The target is the DUF982 domain-containing protein from the Rhizobium/Agrobacterium group.

Target, numbered sequentially along the chain: MTELWEYPVEIEGAAGGLKCIRNSREAVASLTIDFPKGGSEAGKARKICLRAVSGVVAGDSAAAAYRVAARSAGILRE
Starting binder, a nanobody numbered the same way: EVQLVESGGGLVQAGDSLRLSCTASGRTFSNALMAWFRQAPGKEREFVSVIIVGDGYTDYADSVRGRFSISADSAKNTVYLQMNSLKPEDTAVYYCAVVDLLGDGPSVGGEDGWHWGQGTQVTVSS

Modelled complex:
Amino acid sequence: MTELWEYPVEIEGAAGGLKCIRNSREAVASLTIDFPKGGSEAGKARKICLRAVSGVVAGDSAAAAYRVAARSAGILRE
Amino acid sequence: EVQLVESGGGLVQAGDSLRLSCTASGRTFSNALMAWFRQAPGKEREFVSVIIVGDGYTDYADSVRGRFSISADSAKNTVYLQMNSLKPEDTAVYYCAVVDLLGDGPSVGGEDGWHWGQGTQVTVSS
Repeated sequence: MTELWEYPVEIEGAAGGLKCIRNSREAVASLTIDFPKGGSEAGKARKICLRAVSGVVAGDSAAAAYRVAARSAGILRE
Repeated sequence: EVQLVESGGGLVQAGDSLRLSCTASGRTFSNALMAWFRQAPGKEREFVSVIIVGDGYTDYADSVRGRFSISADSAKNTVYLQMNSLKPEDTAVYYCAVVDLLGDGPSVGGEDGWHWGQGTQVTVSS
């Protein structure tokens, strides 16, 4: 069971339009799908989010790392 | 060190099915992210499907959703991609990739943490 992030993250999805990422599982998939150029921040966020899925890291830490990656990729929406 | 070996590719006709396998060696995966990507001639590598091993979460590219199914057998360190209703547009080299929680550095040759297999060719004739 995946816990919802207190503050979901909104991004511009790869298919266009707004996409809302609500938990670490969705984030792991999004870091693969919505980040075609990749990058070190996406790689870092992927590992942190995967650790959160495994219960090793808090969901808030995963959400923060995801937001940093999305901002770095230029897809973060307010 | 992790090595990935893909198998199961081949030449088939439109409408046929294939099952790809990706077997990891060098360590046992638990709570790993494993994915299939593909690259058609003259195109960039694209996402196909992903699974979080141990957890069971899966996702798919829209172009394959409903036709492809990803699964894992963690006892065999193997991930499968069942490809049904194949189309000529599915022709590509299919790559298996993994992000392992036990790995600490960026993967060799990758800046985003993926370890890549060598690829297996899938060709779908019309």

The changes in binding described here are predictions, as are the structures; none has been measured.

What happens when the starting nanobody, the first incumbent, takes L33N in CDR1 and Y57R in CDR2? The predicted effect is strongly negative, and the incumbent stays. Its Leu33 sits against the target's Val28, Arg46 and Leu50, while its Tyr57 lies on the target's Arg25. The mutant has no reliable modelled pose, so its new contacts can't be read. A likely reason is that Asn is too polar for the greasy spot and that Arg brings positive charge towards Arg25, but the two mutations are not separated.

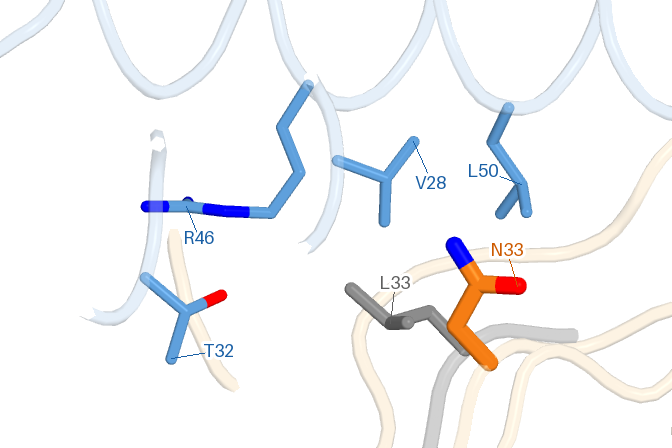
L33N laid onto the earlier design's pose, with the target's Val28, Thr32, Arg46 and Leu50. In every panel, a dashed line is a polar contact in that particular model; a bond that most other predictions lack is treated as absent in the text.

How does the incumbent respond to D55G in CDR2 together with G105S in CDR3? The mutant is a far poorer predicted binder and is dropped. In the incumbent, Asp55 forms a salt bridge with the target's Arg25 and also touches Val53; Gly105 has no steady contact. Gly has no side chain to offer Arg25, which probably matters, though the model again gives no dependable pose and G105S may contribute.

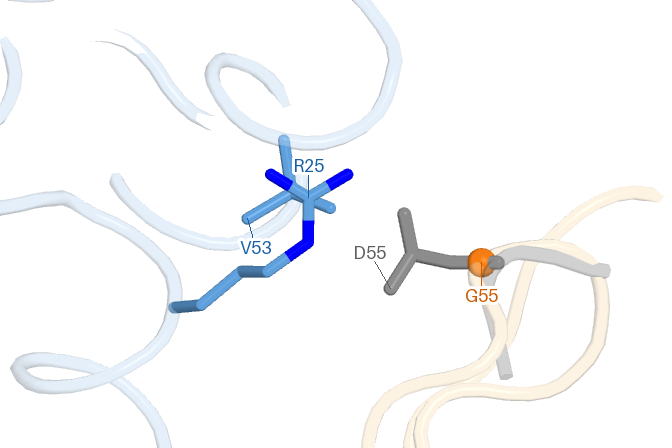
D55G laid onto the earlier design's pose, with the target's Arg25 and Val53.

Can CDR1 position 33 take a large aromatic ring, in the mutant L33F/D55T? Predicted binding is greatly reduced, so the incumbent remains. Leu33 and Asp55 hold the contacts already described, and the mutant's pose is too uncertain to show what replaces them. Thr carries no charge to pair with Arg25, a plausible part of the loss; how much Phe33 adds can't be told from this pair.

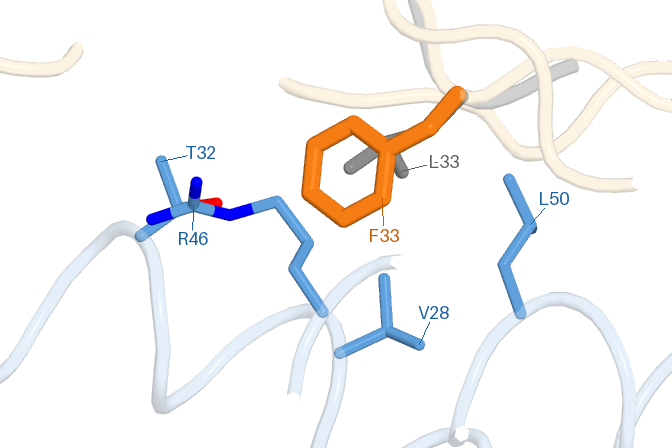
L33F laid onto the earlier design's pose, with the target's Val28, Thr32, Arg46 and Leu50.

What do D59E in CDR2 and G103A in CDR3 do together? This mutant is a better predicted binder, and both mutations carry forward into a new incumbent. Asp59 only grazes the target's Ala29 and Ile33, whereas Glu59 rests firmly against both. The longer side chain probably reaches them more easily. Residue 103 has no steady contact before or after, so its share is unknown.

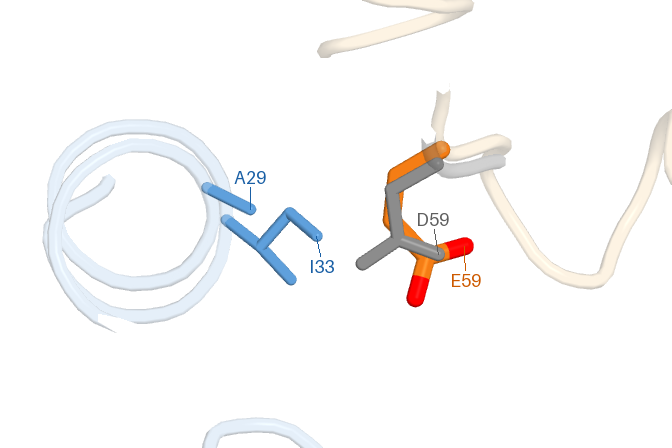
D59E, with the target's Ala29 and Ile33.

Starting from that design, what is the result of D55T in CDR2 with L101I in CDR3? Predicted binding is reduced, and neither mutation is kept. Thr55 loses the salt bridge to the target's Arg25 and only brushes Val53. Ile101 keeps Leu50 but gives up Lys47 and Arg51, which Leu101 also touches. The binder's Ile52 meanwhile trades Leu50 for Arg25. The missing charge pair is a reasonable explanation, but L101I may share the blame.

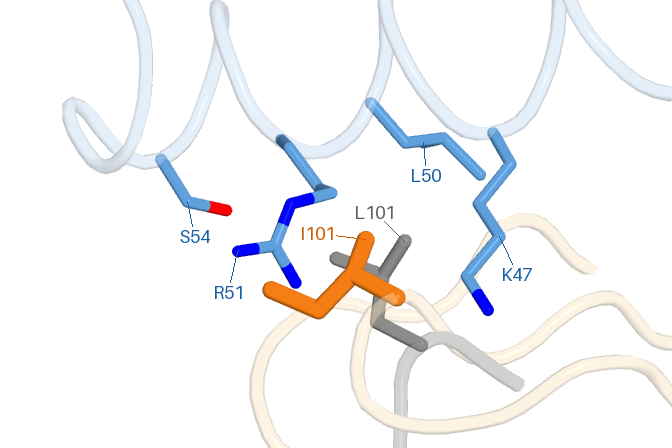
L101I, with the target's Lys47, Leu50, Arg51 and Ser54.

Does CDR2 accept I52F alongside E59D? The predicted effect is negative, and large; the incumbent holds its place. Its Ile52 nestles against the target's Val28 and Leu50, and its Glu59 against Ala29 and Ile33. The mutant yields no trustworthy pose. Phe is bulkier than Ile and may not fit, while Asp is shorter than Glu, but the pair leaves their shares unresolved.

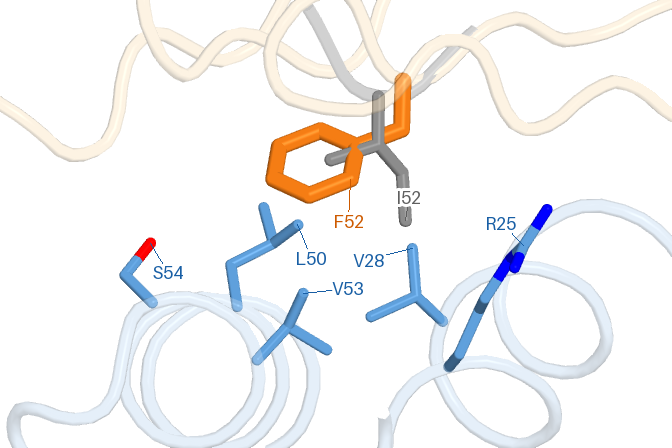
I52F, with the target's Arg25, Val28, Leu50, Val53 and Ser54.

What if CDR1 and CDR3 change together, as L33V/L101E? Predicted binding is improved, and the double mutant becomes the incumbent. Val33 keeps all of Leu33's contacts: the target's Val28, Arg46 and Leu50. Glu101 lets go of Lys47 and Leu50 but gains a salt bridge with Arg51. Elsewhere, the binder's Val50 now meets Ala29 and Thr32, Ile52 moves from Leu50 to Arg25, and Val99 leaves Lys47. The new opposite-charge pair is the likeliest benefit, though V33 may help too.

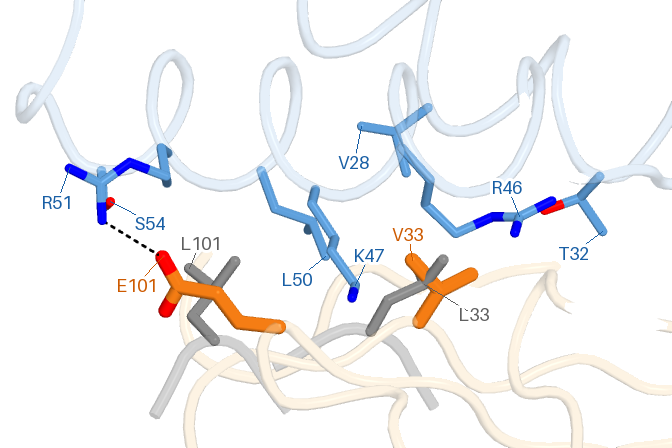
L33V and L101E, with the target's Val28, Thr32, Arg46, Lys47, Leu50, Arg51 and Ser54.

What does D55T in CDR2 do by itself? On its own the mutation makes a far poorer predicted binder, and Asp55 stays. The salt bridge with the target's Arg25 disappears, and Thr55 just skims Val53; the binder's Glu59 also loses Ala29. With no second mutation to confuse matters, the result points to the negative charge at 55 as important.

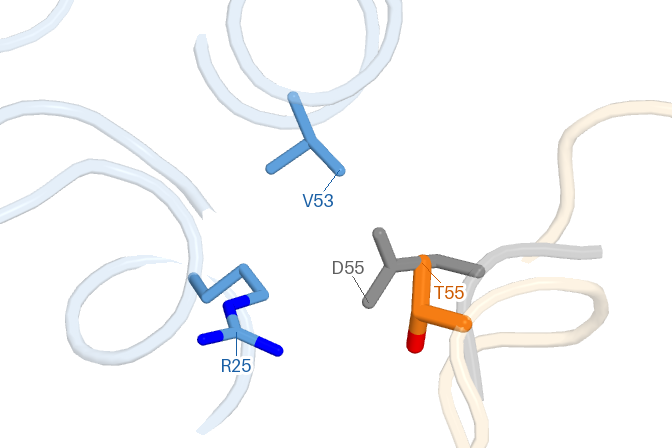
D55T, with the target's Arg25 and Val53.

How does the current design fare with V33L, which restores the original CDR1 residue, plus Y57T in CDR2? Badly: predicted binding is much reduced, and the incumbent is unchanged. Val33 touches the target's Val28, Arg46 and Leu50, and Tyr57 covers Arg25 and Glu26. No credible pose emerges for the mutant. Thr is smaller than Tyr and has no ring, so lost coverage at 57 is a possible cause, but V33L can't be excluded.

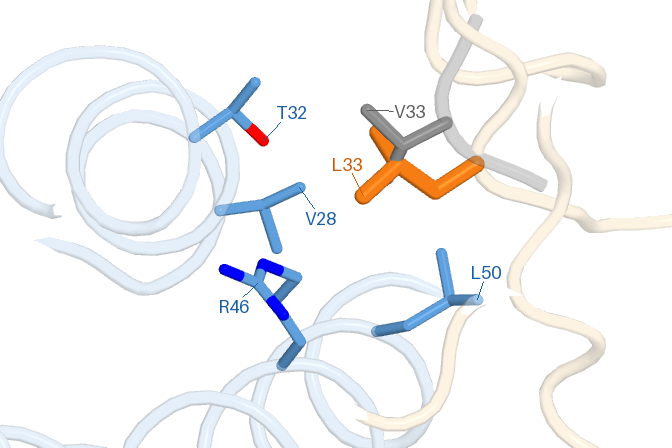
V33L, with the target's Val28, Thr32, Arg46 and Leu50.

Is there room for I52W in CDR2 when W114Q is made in CDR3? The predicted effect is severely negative, and the mutant is discarded. The incumbent's Ile52 lies on the target's Arg25 and Val28, and its Trp114 covers Thr32 and Arg46. The model can't place the mutant with confidence. Extra bulk at 52 and a lost aromatic surface at 114 are both possible reasons.

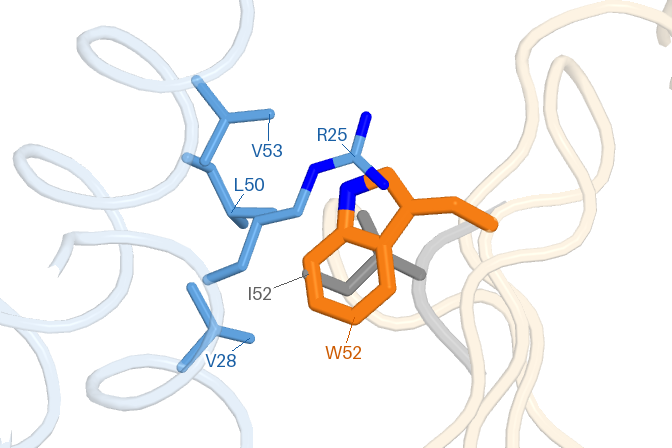
I52W, with the target's Arg25, Val28, Leu50 and Val53.

What follows from D55E in CDR2 and E101V in CDR3? A far poorer predicted binder follows, so the incumbent carries on. Glu55 keeps its charge but not the salt bridge to the target's Arg25, touching only Val53. Val101 gains Lys47 and Leu50 yet gives up the salt bridge with Arg51. Ser107 and Gly109 pick up contacts with Lys47, the latter through a backbone hydrogen bond, while Val50, Tyr57 and Glu59 each lose one. Losing two charge pairs probably outweighs the contacts gained.

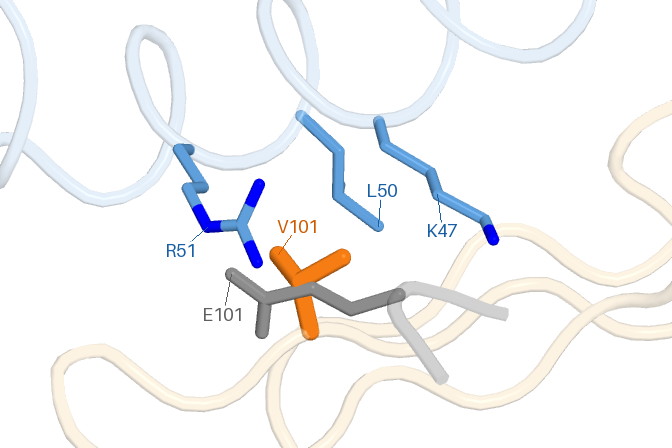
E101V, with the target's Lys47, Leu50 and Arg51.

With nothing else altered, what does E59D do in CDR2? Predicted binding is reduced, and Glu59 is retained. Glu59 leans on the target's Ala29; Asp59 touches Ile33 instead. The charge is the same, so the shorter side chain is the likely difference.

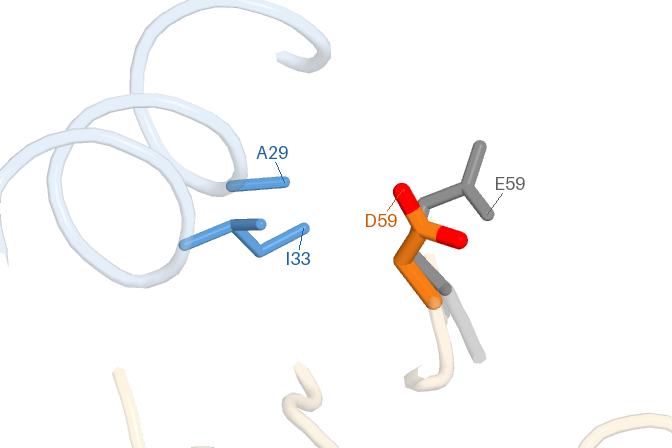
E59D, with the target's Ala29 and Ile33.

Can V33F in CDR1 be combined with W114Q in CDR3? The combination is a much poorer predicted binder, and the incumbent stands. Phe33 keeps the target's Val28, Arg46 and Leu50 and adds Thr32, but Gln114 has no steady contact where Trp114 covered Thr32 and Arg46. Val50 also loses Thr32, and the whole binder shifts on the target. Losing the Trp ring may be the main cost, although the larger residue at 33 could be what moves the pose.

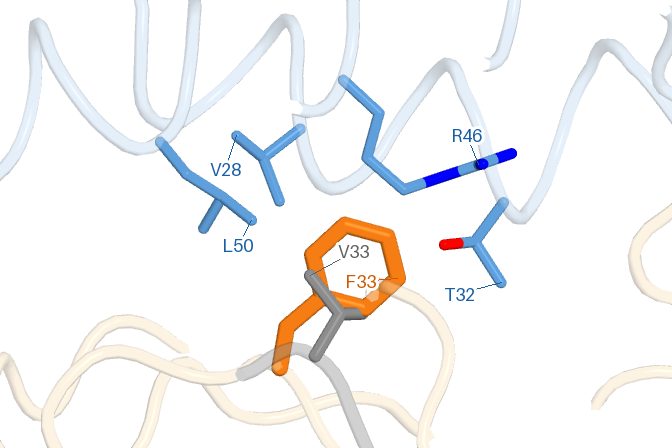
V33F, with the target's Val28, Thr32, Arg46 and Leu50.

What about two CDR3 residues at the margin, in the mutant D100S/E111I? The predicted effect is negative, and both original residues stay. Asp100 and Glu111 make only slight contact with the target's Leu50 and Ser40, and their replacements make none that lasts. Such faint contacts hardly explain the result; the loss of two negative charges near a target surface rich in Arg and Lys is one possibility.

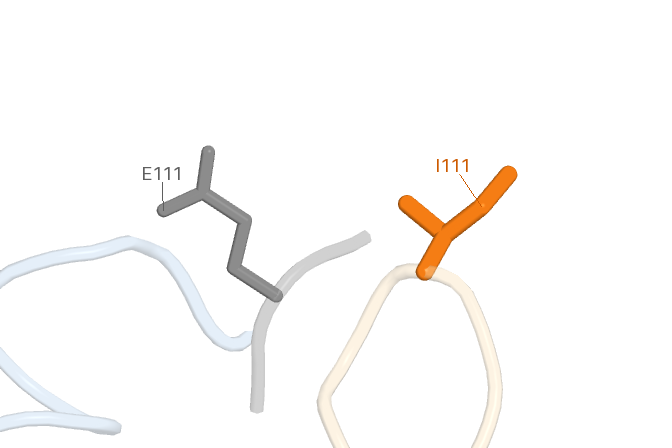
E111I, with the old binder laid onto the new pose and no target residue close enough to be drawn.

Would a larger aromatic residue serve at CDR2 position 57, as Y57W? As a single mutation it leaves predicted binding greatly reduced, and Tyr57 remains. Both residues lie on the target's Arg25, but Trp57 exchanges Glu26 for Ala29. An aromatic ring alone is evidently not enough for the model; Trp's greater size may be the problem.

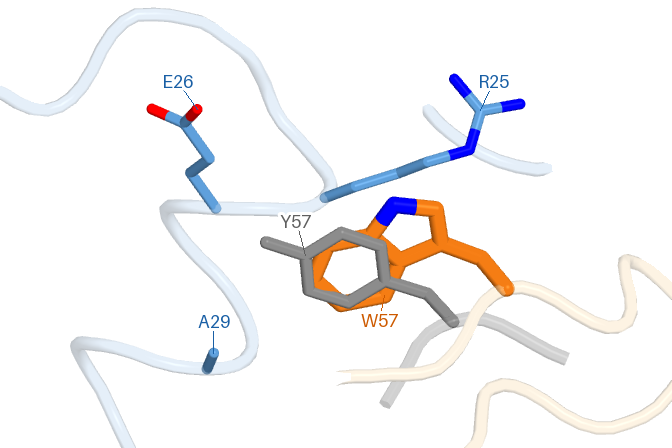
Y57W, with the target's Arg25, Glu26 and Ala29.

What does V108H do in CDR3? It gives a better predicted binder, and His108 enters the new incumbent. Neither Val108 nor His108 has a steady contact with the target, so the contacts offer no explanation for the gain.

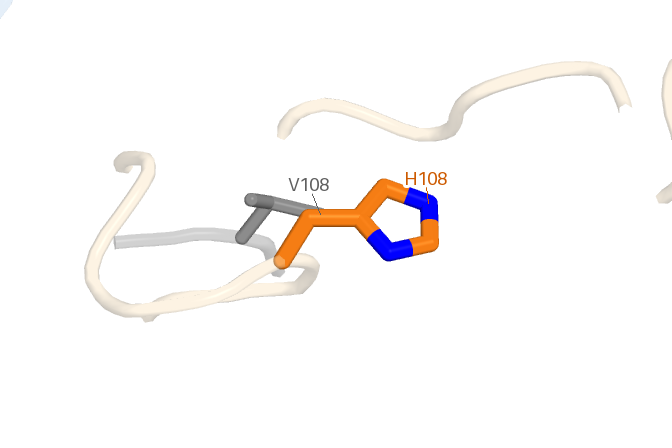
V108H, with no target residue close enough to be drawn.

Does the charge at CDR2 position 59 matter, as tested by E59Q? Predicted binding is essentially unchanged, and the incumbent keeps Glu59. Gln59 touches the target's Ile33 rather than Ala29. Gln is about as long as Glu but uncharged, which suggests that length counts for more here than charge.

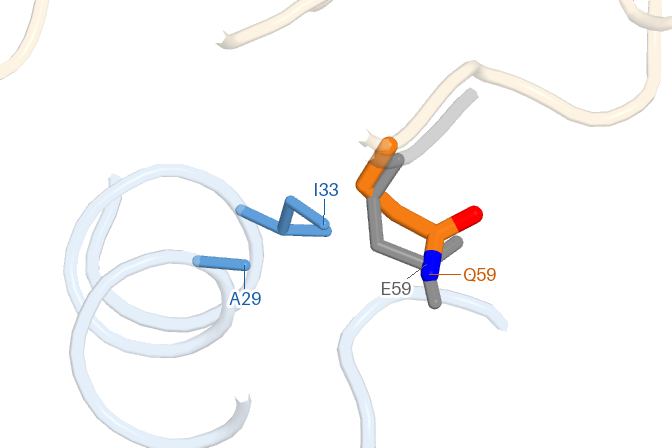
E59Q, with the target's Ala29 and Ile33.

The best design is therefore the incumbent carrying L33V/D59E/L101E/G103A/V108H, a far better predicted binder than the starting nanobody.

Final binder: EVQLVESGGGLVQAGDSLRLSCTASGRTFSNAVMAWFRQAPGKEREFVSVIIVGDGYTEYADSVRGRFSISADSAKNTVYLQMNSLKPEDTAVYYCAVVDELADGPSHGGEDGWHWGQGTQVTVSS

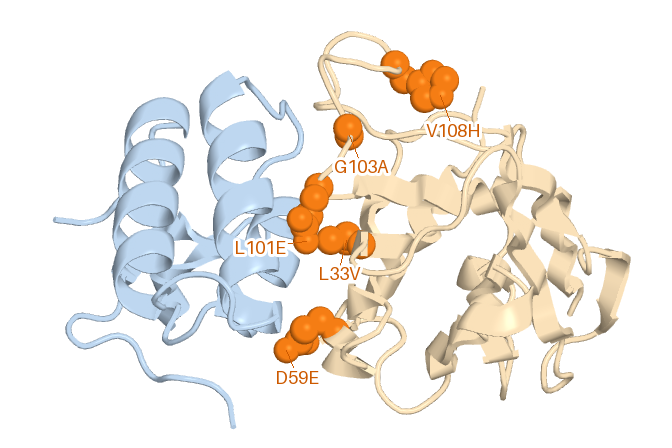
The whole final complex, with the target pale blue, the binder pale orange and the side chains that differ from the start as orange spheres.

What, then, does this target want from a binder? The predictions favor negative charge opposite its Arg and Lys residues. Asp55 is the clearest case: it pairs with Arg25, and Gly, Thr and even the longer Glu all accompany losses, with Thr doing so alone. Glu101, facing Arg51, looks useful too, but it was only ever changed together with another residue. In the final model, Asp104 also forms a salt bridge with Lys47.

Around those charges, the predictions favor compact, greasy side chains: Val at 33 and Ile at 52, against a patch that includes Val28. Asn or Phe at 33, and Phe or Trp at 52, appear only in losing pairs, so avoiding them is sensible but unproven. Tyr57 is best left alone, since Trp fails there by itself. Trp114 covers Thr32 and Arg46, and both mutants with Gln there do badly, each with a second mutation present. Position 59 favors a long side chain, Glu or Gln, over Asp. His108 is worth keeping on the strength of its prediction, even though its contacts don't say why.